The nanobody covers a patch of a Bacillaceae acylphosphatase made up of one face of a helix, two neighbouring loops and the adjoining strands. The surface mixes aromatic rings and exposed backbone with a few charged side chains.

Target sequence: MKRLHVIVHGRVQGVGFRYYAQHEALKWDLTGWVKNNEDGTVELEAQGHEERIHLFIDKIRQGSPFSKVTHLDIQSIDPIPNEKTFRIIY

Starting nanobody: QVQLQESGGGLVQPGGSLRLSCIASGRSKGPENAGWFRQVPGKERTFVSGIYWNTPSPYYVNSVKGRFTISRDRAKNTVYLQMNSLKPEDTAVYYCAARLFIFEYEYWGQGTQVTVSS

Folding the sequences together gives this model.
């Protein structure tokens, strides 16, 4: 069980990116959250099996159809017990 | 240059359905992502749905998921948006968009009005 904190840079707001991230996270049975930051970045945490997290990160780097991801800041953090969902924070 | 033309908008009662079409013409010689956006007067244009050029897996905003379906007919260079169970909050001008090679260059249609009213 692994948990990542990610800051997504680029043109990533207003282009459906949070919904894309939630869709991909649920596909891989990950838990966590995603939100838009005031500085124009997208911030997320994703938790699950290491192999599935790597697949998810590949999709985040690819980005949604109208986004442009320029780079990711990725940090490994301690897992949170009993997390059940991947939700969008507003 | 790719030119996009939307059609299929109109006036419909709540619970009704509309099918929007987006026909691409001009120099469409490469893979392009496609999508639909909508705009309410006085507000920013917002994402509705999109698809990649190379996969059939579409993406939707939560407010339309399960009600709207995006699809593509590659032979006709046409992208569709099937809108079911329409609600008054779906009222907007709907724009078709295309993005070639995931670059900064995007192409937009002129928009088609969708009005959902009792």
């Amino acid at each position: 069980m692994k948990r990542l904190h990610v800051i997504v840079h680029g043109r990533v707001q207003g282009v459906g990116f949070r919904y894309y991230a939630q869709h991909e996270a649920l596909k891989w049975d990950l838990t966590g959250w995603v939100k838009n930051n005031e500085d124009g970045t997208v911030e997320l945490e994703a938790q699950g099996h290491e192999e599935r997290i790597h697949l998810f990160i590949d999709k985040i780097r690819q980005g949604s159809p109208f986004s442009k991801v320029t780079h990711l800041d990725i940090q490994s953090i301690d897992p949170i017990p009993n997390e059940k969902t991947f939700r969008i924070i507003y | 240059q790719v030119q996009l033309q939307e059609s299929g908008g109109g006036l419909v009662q709540p619970g009704g359905s509309l099918r929007l079409s987006c026909i691409a013409s001009g120099r469409s010689k490469g893979p392009e992502n496609a999508g639909w956006f909508r705009q309410v007067p006085g507000k920013e244009r917002t994402f509705v749905s999109g698809i990649y050029w190379n996969t059939p897996s579409p993406y939707y905003v939560n407010s339309v998921k399960g009600r709207f379906t995006i699809s593509r007919d590659r032979a006709k260079n046409t992208v569709y948006l099937q809108m079911n169970s329409l609600k008054p909050e779906d009222t907007a001008v709907y724009y078709c968009a295309a993005r070639l090679f995931i670059f900064e260059y995007e192409y937009w249609g002129q928009g088609t009005q969708v009005t959902v009213s009792s």

The target's helix presents Tyr19, Tyr20, His23 and Glu24 to the binder's CDR2 and nearby framework. The target stretch from Gln62 to Ser67, including Pro65 and Phe66, meets all three CDRs, while its strand residues Arg11 and Lys68 face CDR3. Numbering is sequential along each chain and follows no antibody scheme. All structures and binding effects here are computed, not measured. Every mutation is in the binder, and each trial is compared with the parent sequence, the best design up to that point.

## Trial 1: position 33

The CDR1 mutation p.Asn33Ser comes out far ahead in the prediction. Like the asparagine, serine rests against the target's Pro65 and hydrogen-bonds to its backbone. What is new is a bond from the binder's Arg99 to that same backbone, so the smaller side chain may leave room for CDR3 to settle against the loop. Ser33 enters the parent sequence.

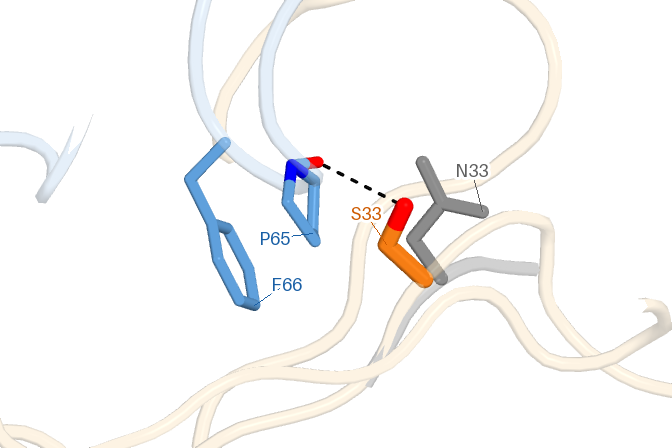
The p.Asn33Ser site beside target Pro65 and Phe66, with the old side chain gray, the new one orange and target residues blue. The close-ups each come from a single predicted structure, whose polar contacts are dashed; only those that persist from model to model count as bonds in the text.

## Trial 2: positions 34, 35 and 59

Together, p.Ala34Val, p.Gly35Val and p.Tyr59Lys come out far behind in the prediction. The variant cannot be placed reliably on the target. In the parent sequence, Tyr59 of CDR2 lies against the target's Tyr20, His23 and Pro65 and hydrogen-bonds to Glu24, while the two small CDR1 residues only graze Phe66. Losing the ring and adding bulk could each do harm.

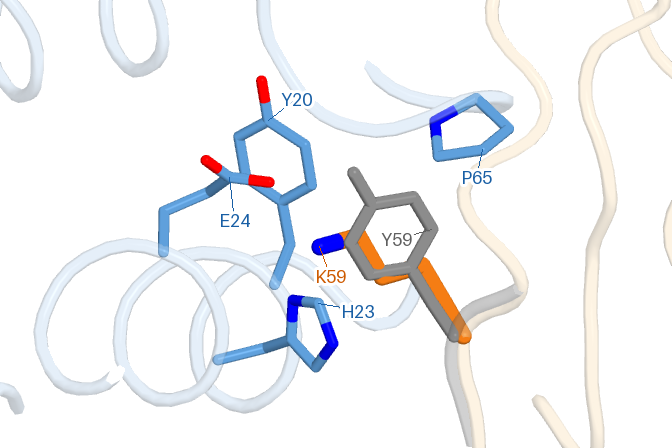
The p.Tyr59Lys variant laid onto the earlier design's pose, with target Tyr20, His23, Glu24 and Pro65.

## Trial 3: position 99

On its own, p.Arg99Phe in CDR3 falls far behind in the prediction. No dependable binding mode emerges. The arginine sits near the target's like-charged Arg11, but it also leans on Phe66 and hydrogen-bonds to the backbone of Pro65 and Ser67. A phenyl ring cannot donate such bonds, which probably matters more than relieving the repulsion.

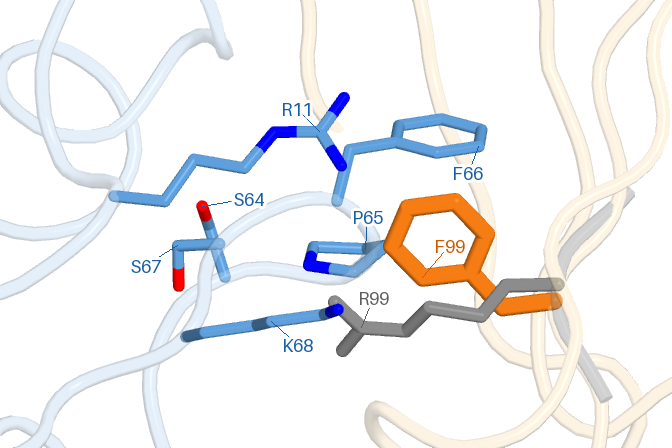
The p.Arg99Phe site with target Arg11 and Ser64 through Lys68.

## Trial 4: position 52

The prediction puts p.Tyr52Lys, in CDR2, behind the parent sequence. Lysine keeps the hydrogen bond to the target's Gly63 backbone and still touches Ser64 and Pro65, but loses the contact with Gln62 and the bond to Ser64. A flexible chain is probably a poorer partner for the proline than a flat ring.

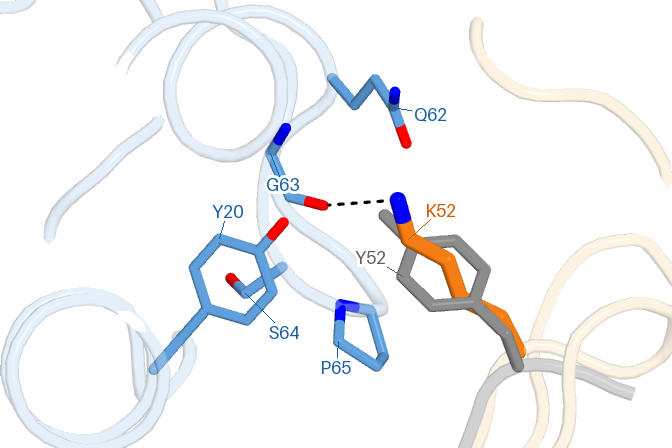
The p.Tyr52Lys site with target Tyr20 and Gln62 through Pro65.

## Trial 5: positions 34, 99 and 103

A variant with p.Ala34Met, p.Arg99Gly and p.Phe103Glu comes out far behind in the prediction. Its position on the target is uncertain. The binder's Ala34 has only a marginal contact and Phe103 no consistent one, whereas glycine removes the whole Arg99 side chain from the target's loop. That is the likeliest cause, though it is not isolated here.

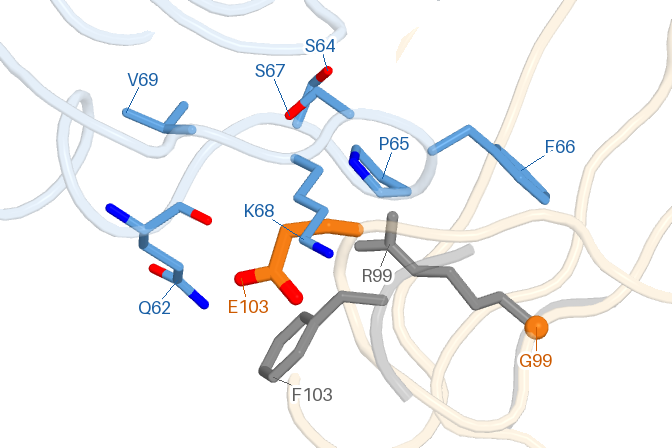
The variant with p.Phe103Glu and p.Arg99Gly laid onto the earlier design's pose, with target Gln62 and Ser64 through Val69.

## Trial 6: positions 52 and 104

Pairing p.Tyr52Phe with p.Glu104Asp brings the design out ahead in the prediction. Phe52 stays against the target's Ser64 and Pro65, giving up the Gln62 contact and the tyrosine's bonds to the loop backbone, so the hydroxyl appears dispensable. In CDR3, the shorter Asp104 sits against the target's Lys68, which glutamate hardly reaches. The binder's framework Phe47 also gains contact with target Phe66, while Arg99 loses its bond to Pro65. Neither mutation can be credited alone, and both are carried forward.

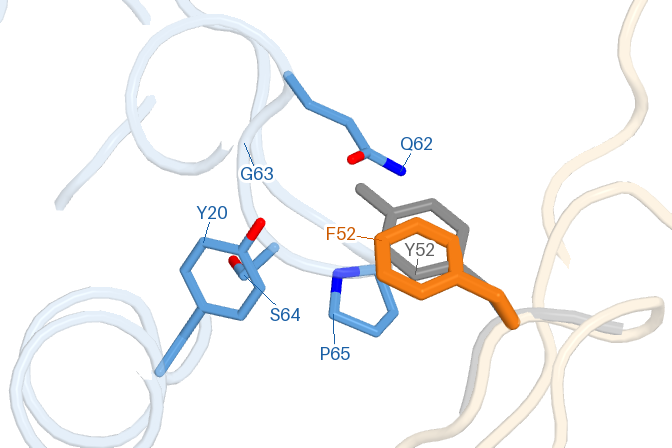
The p.Tyr52Phe site with target Tyr20 and Gln62 through Pro65.

## Trial 7: positions 34, 52 and 98

With p.Ala34Gly, p.Phe52Leu and p.Ala98Leu, the design lands far behind in the prediction. Leu52 keeps the target's Pro65 but loses Ser64, and positions 34 and 98 still only brush Phe66. Farther off, the binder's Phe47 loses Phe66 and Tyr59 loses its bond to Glu24. This suggests a shift across the interface, which any of the mutations might cause.

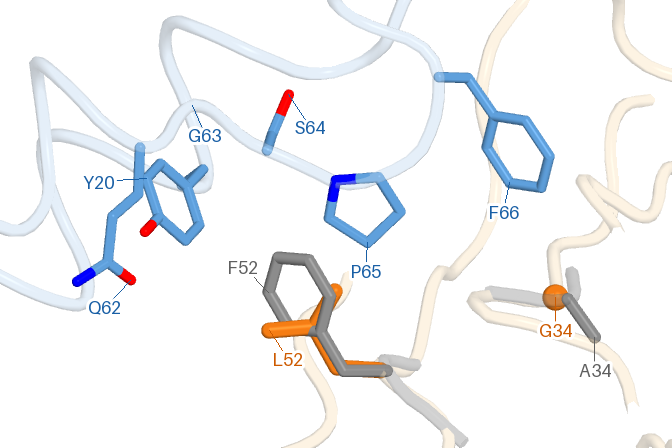
The p.Phe52Leu and p.Ala34Gly sites with target Tyr20 and Gln62 through Phe66.

## Trial 8: positions 51, 59 and 97

The combination of p.Ile51Trp, p.Tyr59Leu and p.Ala97Leu is far behind in the prediction. It yields no trustworthy arrangement of the complex. Leucine cannot reproduce the bond from Tyr59 to the target's Glu24. The other mutations enlarge Ile51, which skims target Pro65, and Ala97, which already touches target Phe66, so crowding may contribute too.

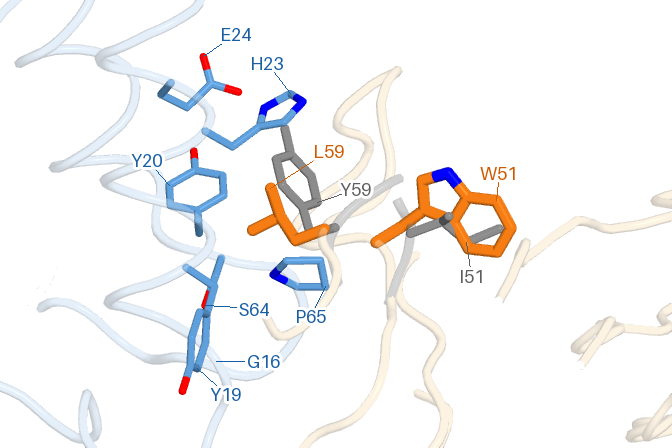
The variant with p.Tyr59Leu and p.Ile51Trp laid onto the earlier design's pose, with target Gly16, Tyr19, Tyr20, His23, Glu24, Ser64 and Pro65.

## Trial 9: positions 104 and 106

Two CDR3 mutations, p.Asp104Gly and p.Glu106Asp, leave the design far behind in the prediction. Gly104 no longer holds the target's Lys68. Asp106 loses the glutamate's salt bridge to Arg11 and most of its contact with Phe66, and the binder's Tyr59 loses its bond to Glu24. Shortening both side chains seems to leave CDR3 with too little reach.

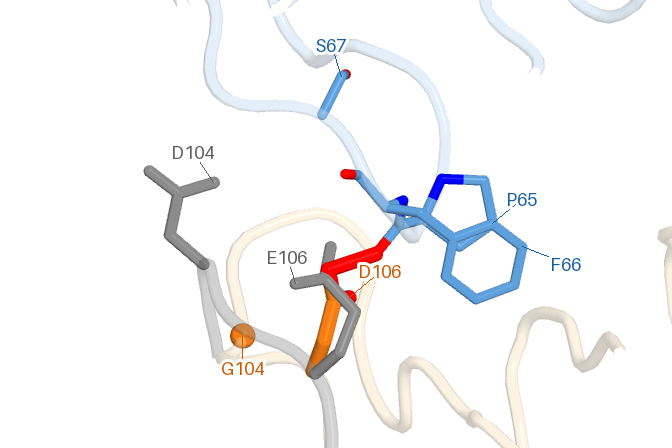
The p.Glu106Asp and p.Asp104Gly sites, with the old binder laid onto the new pose and target Pro65, Phe66 and Ser67 drawn.

## Trial 10: position 57

Here p.Ser57Arg, in CDR2, comes out behind in the prediction. The serine makes only glancing contact with the target's His23. Arginine brings a positive charge near the target's Lys27 without finding a partner, so repulsion may contribute.

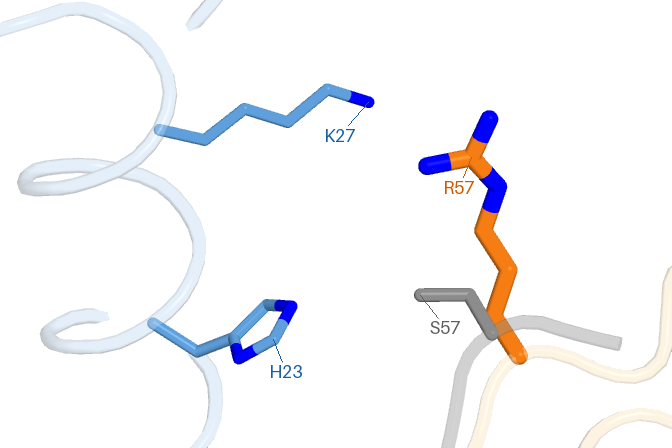
The p.Ser57Arg site with target His23 and Lys27.

## Trial 11: positions 51, 58 and 99

The prediction places p.Ile51Asp, p.Pro58Asp and p.Arg99Leu, taken together, far behind. The binder has no well-defined placement. Leucine cannot replace the arginine's bonds to the backbone of target Phe66 and Ser67. Ile51 and Pro58 scarcely reach target Pro65 and His23, respectively, but aspartates there could disturb the shape of CDR2.

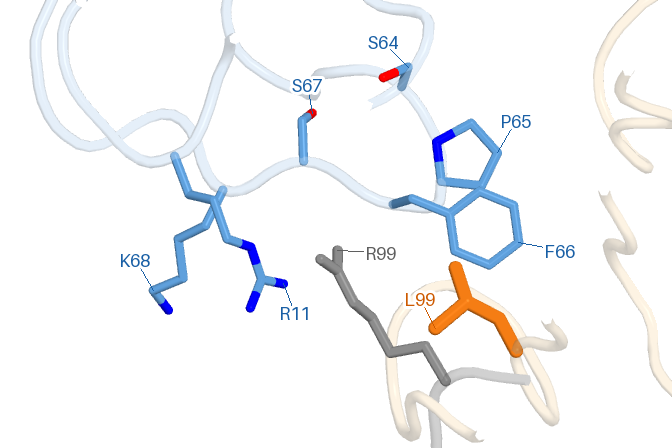
The p.Arg99Leu site with target Arg11 and Ser64 through Lys68.

## Trial 12: positions 59 and 97

Combining p.Tyr59Ser and p.Ala97Ile sets the design far behind in the prediction. Ser59 keeps the target's Pro65 and bonds to the Gly16 backbone, but loses Tyr20, His23 and Glu24. Ile97 still touches target Phe66, but the binder's Phe37 and Phe47 lose that ring, and Ser33 trades its bond to Pro65 for contact with it. New contacts from binder Tyr60 to target Tyr19 and binder Asn62 to target Tyr90 suggest that the nanobody has shifted, apparently without making up the losses.

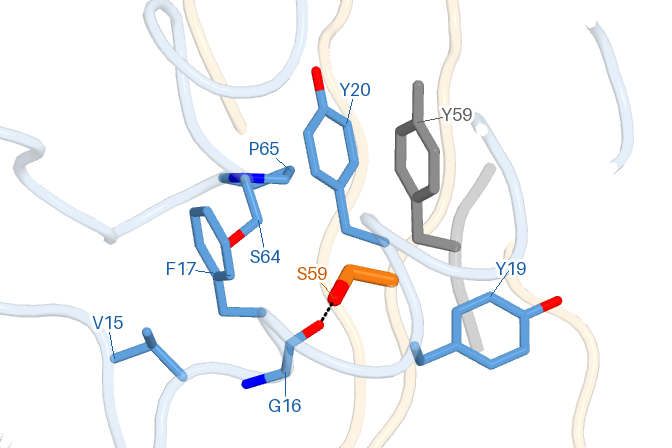
The p.Tyr59Ser site with target Val15, Gly16, Phe17, Tyr19, Tyr20, Ser64 and Pro65.

## Trial 13: positions 32, 56 and 106

The set p.Glu32Arg, p.Pro56Gly and p.Glu106Ile comes out ahead in the prediction. Where the CDR1 glutamate has no lasting contact, Arg32 hydrogen-bonds to the target backbone at Gln62, Ser64 and Pro65, a natural use of a guanidinium group. Ile106 gives up the salt bridge but lies against the target's Arg11 and Phe66. Position 56 has no regular partner before or after.

Elsewhere, the binder's Phe52 reaches target Tyr20, and Asp104 gains a backbone hydrogen bond with Arg11. The binder's Arg99 loses its bond to Phe66 and now lies near the like-charged Lys68. Arg32 is a plausible source of the gain, but it is not tested alone. All three mutations join the parent sequence.

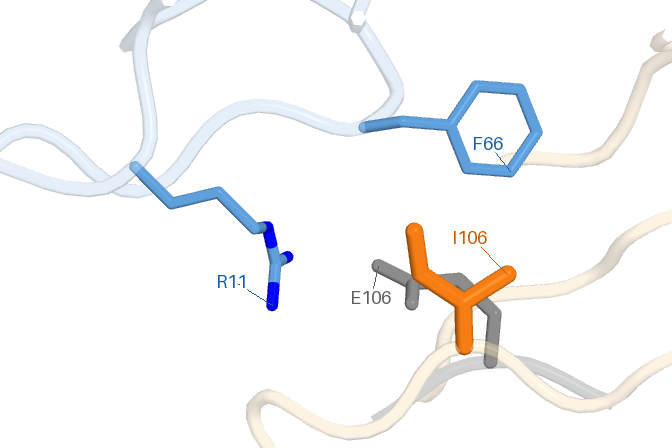
The p.Glu106Ile site with target Arg11 and Phe66.

## Trial 14: positions 99 and 101

In CDR3, p.Arg99Gln with p.Phe101Glu falls behind in the prediction. Glutamine removes the charge near the target's Arg11 and Lys68 and keeps contact with Phe66, but loses the bond to Ser67. Position 101 makes no persistent contact in either form. The binder's Asp104 loses its bond to Arg11 and its salt bridge with Lys68, which Phe103 now touches instead, suggesting that CDR3 rearranges.

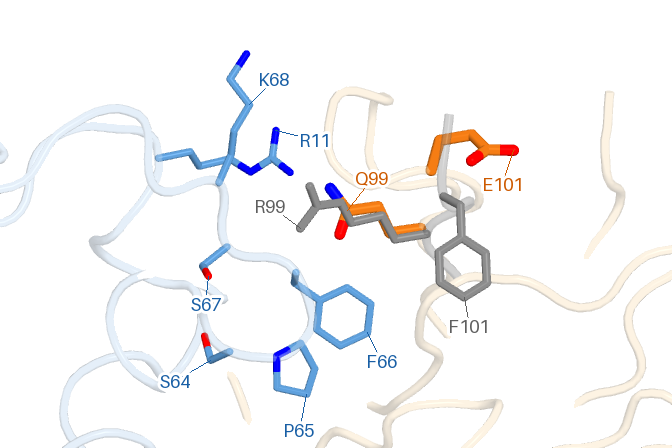
The p.Arg99Gln and p.Phe101Glu sites with target Arg11 and Ser64 through Lys68.

## Trial 15: positions 34 and 57

The pair p.Ala34Met and p.Ser57Arg comes out about level in the prediction. Met34, like alanine, just grazes the target's Phe66. Arg57 approaches the target's Lys27 and Lys59, where serine has no stable contact. The contacts do not explain why this variant holds level when Arg57 alone falls behind in trial 10, although the parent sequence has since changed. Neither mutation is kept.

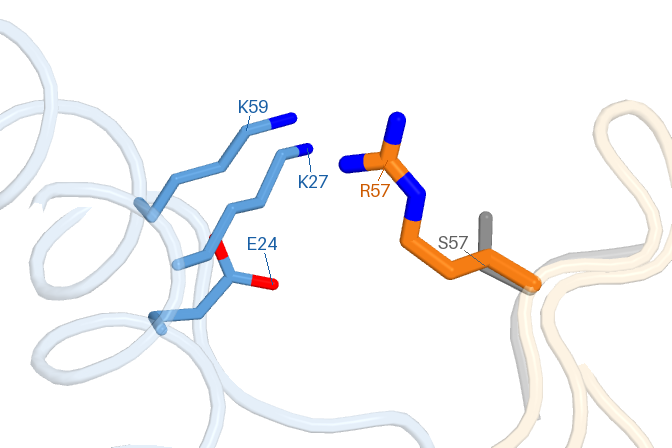
The p.Ser57Arg site with target Glu24, Lys27 and Lys59.

## Trial 16: positions 52, 99 and 106

Introducing p.Phe52Tyr, p.Arg99Lys and p.Ile106Ala puts the design behind in the prediction. Tyr52 regains the target's Gln62 and the backbone bonds to Gly63 and Ser64, but loses Tyr20. Lys99 keeps the positive charge and the Phe66 contact without the bond to Ser67, and Ala106 touches Phe66 but not Arg11. The restored hydrogen bonds do not appear to offset these losses.

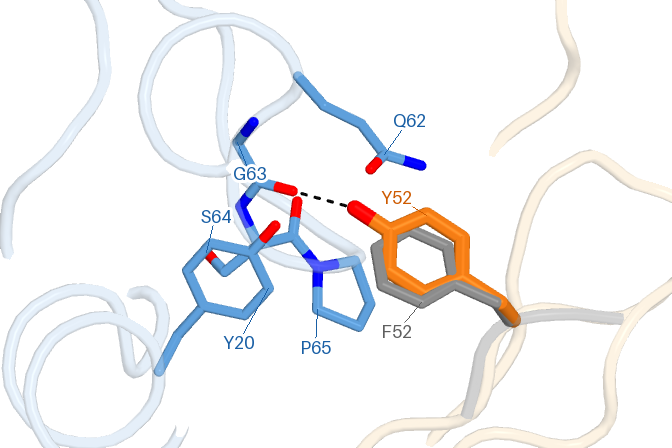
The p.Phe52Tyr site with target Tyr20 and Gln62 through Pro65.

## Trial 17: position 99

Alone, p.Arg99Gln comes out behind in the prediction. Glutamine only brushes the target's Arg11, Pro65, Phe66 and Ser67. As in trial 14, the binder's Asp104 loses its salt bridge to target Lys68 and Phe103 moves in, so that change does not require Glu101. Arg99 seems both to grip the target loop and to help arrange CDR3.

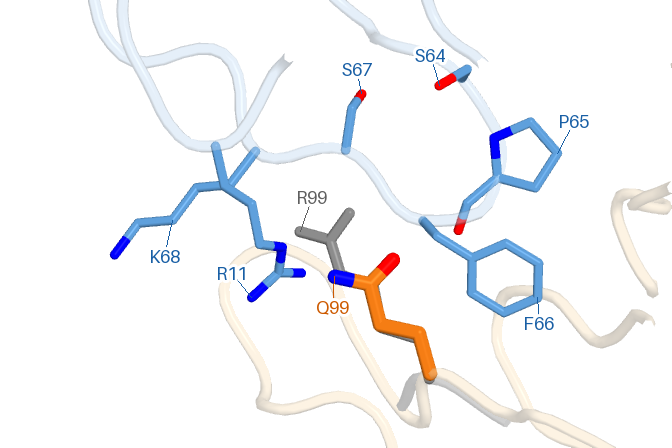
The p.Arg99Gln site with target Arg11 and Ser64 through Lys68.

## What the target wants from a binder

The best design is the one from trial 13, carrying p.Glu32Arg, p.Asn33Ser, p.Tyr52Phe, p.Pro56Gly, p.Glu104Asp and p.Glu106Ile. It comes out far ahead of the starting nanobody in the prediction, with a confidently modelled interface.

Final sequence: QVQLQESGGGLVQPGGSLRLSCIASGRSKGPRSAGWFRQVPGKERTFVSGIFWNTGSPYYVNSVKGRFTISRDRAKNTVYLQMNSLKPEDTAVYYCAARLFIFDYIYWGQGTQVTVSS

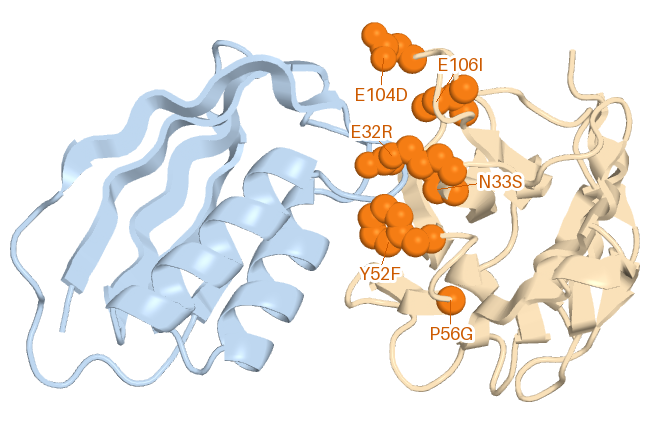
The whole final complex, with the target pale blue, the binder pale orange and side chains that differ from the start as orange spheres.

The predictions favor a binder that encloses the target's Pro65 and Phe66 and hydrogen-bonds to the backbone around them. The binder's Phe37, Phe47, Ala97 and Ile106 surround Phe66, Phe52 covers Pro65, and Arg32, Ser33 and Arg99 supply the bonds. The clearest evidence is for a small serine at 33 and for arginine at 99, where every variant with a replacement falls behind despite the positive target residues nearby.

Along the target helix, the predictions favor the binder's Tyr59, whose ring meets Tyr20 and His23 and whose hydroxyl can reach Glu24, with Val61 and Asn62 against Tyr19. Over the strands, they favor Asp104 facing the target's Lys68 and a side chain at 106 large enough to reach Arg11, though it need not be acidic. These preferences come from combined mutations and are less certain.

The changes to avoid, by the same predictions, are removing the ring at 52 or 59, replacing Arg99, enlarging Ala97 and trimming 104 and 106 together. A positive charge at 57, beside the target's lysines, brings no predicted benefit.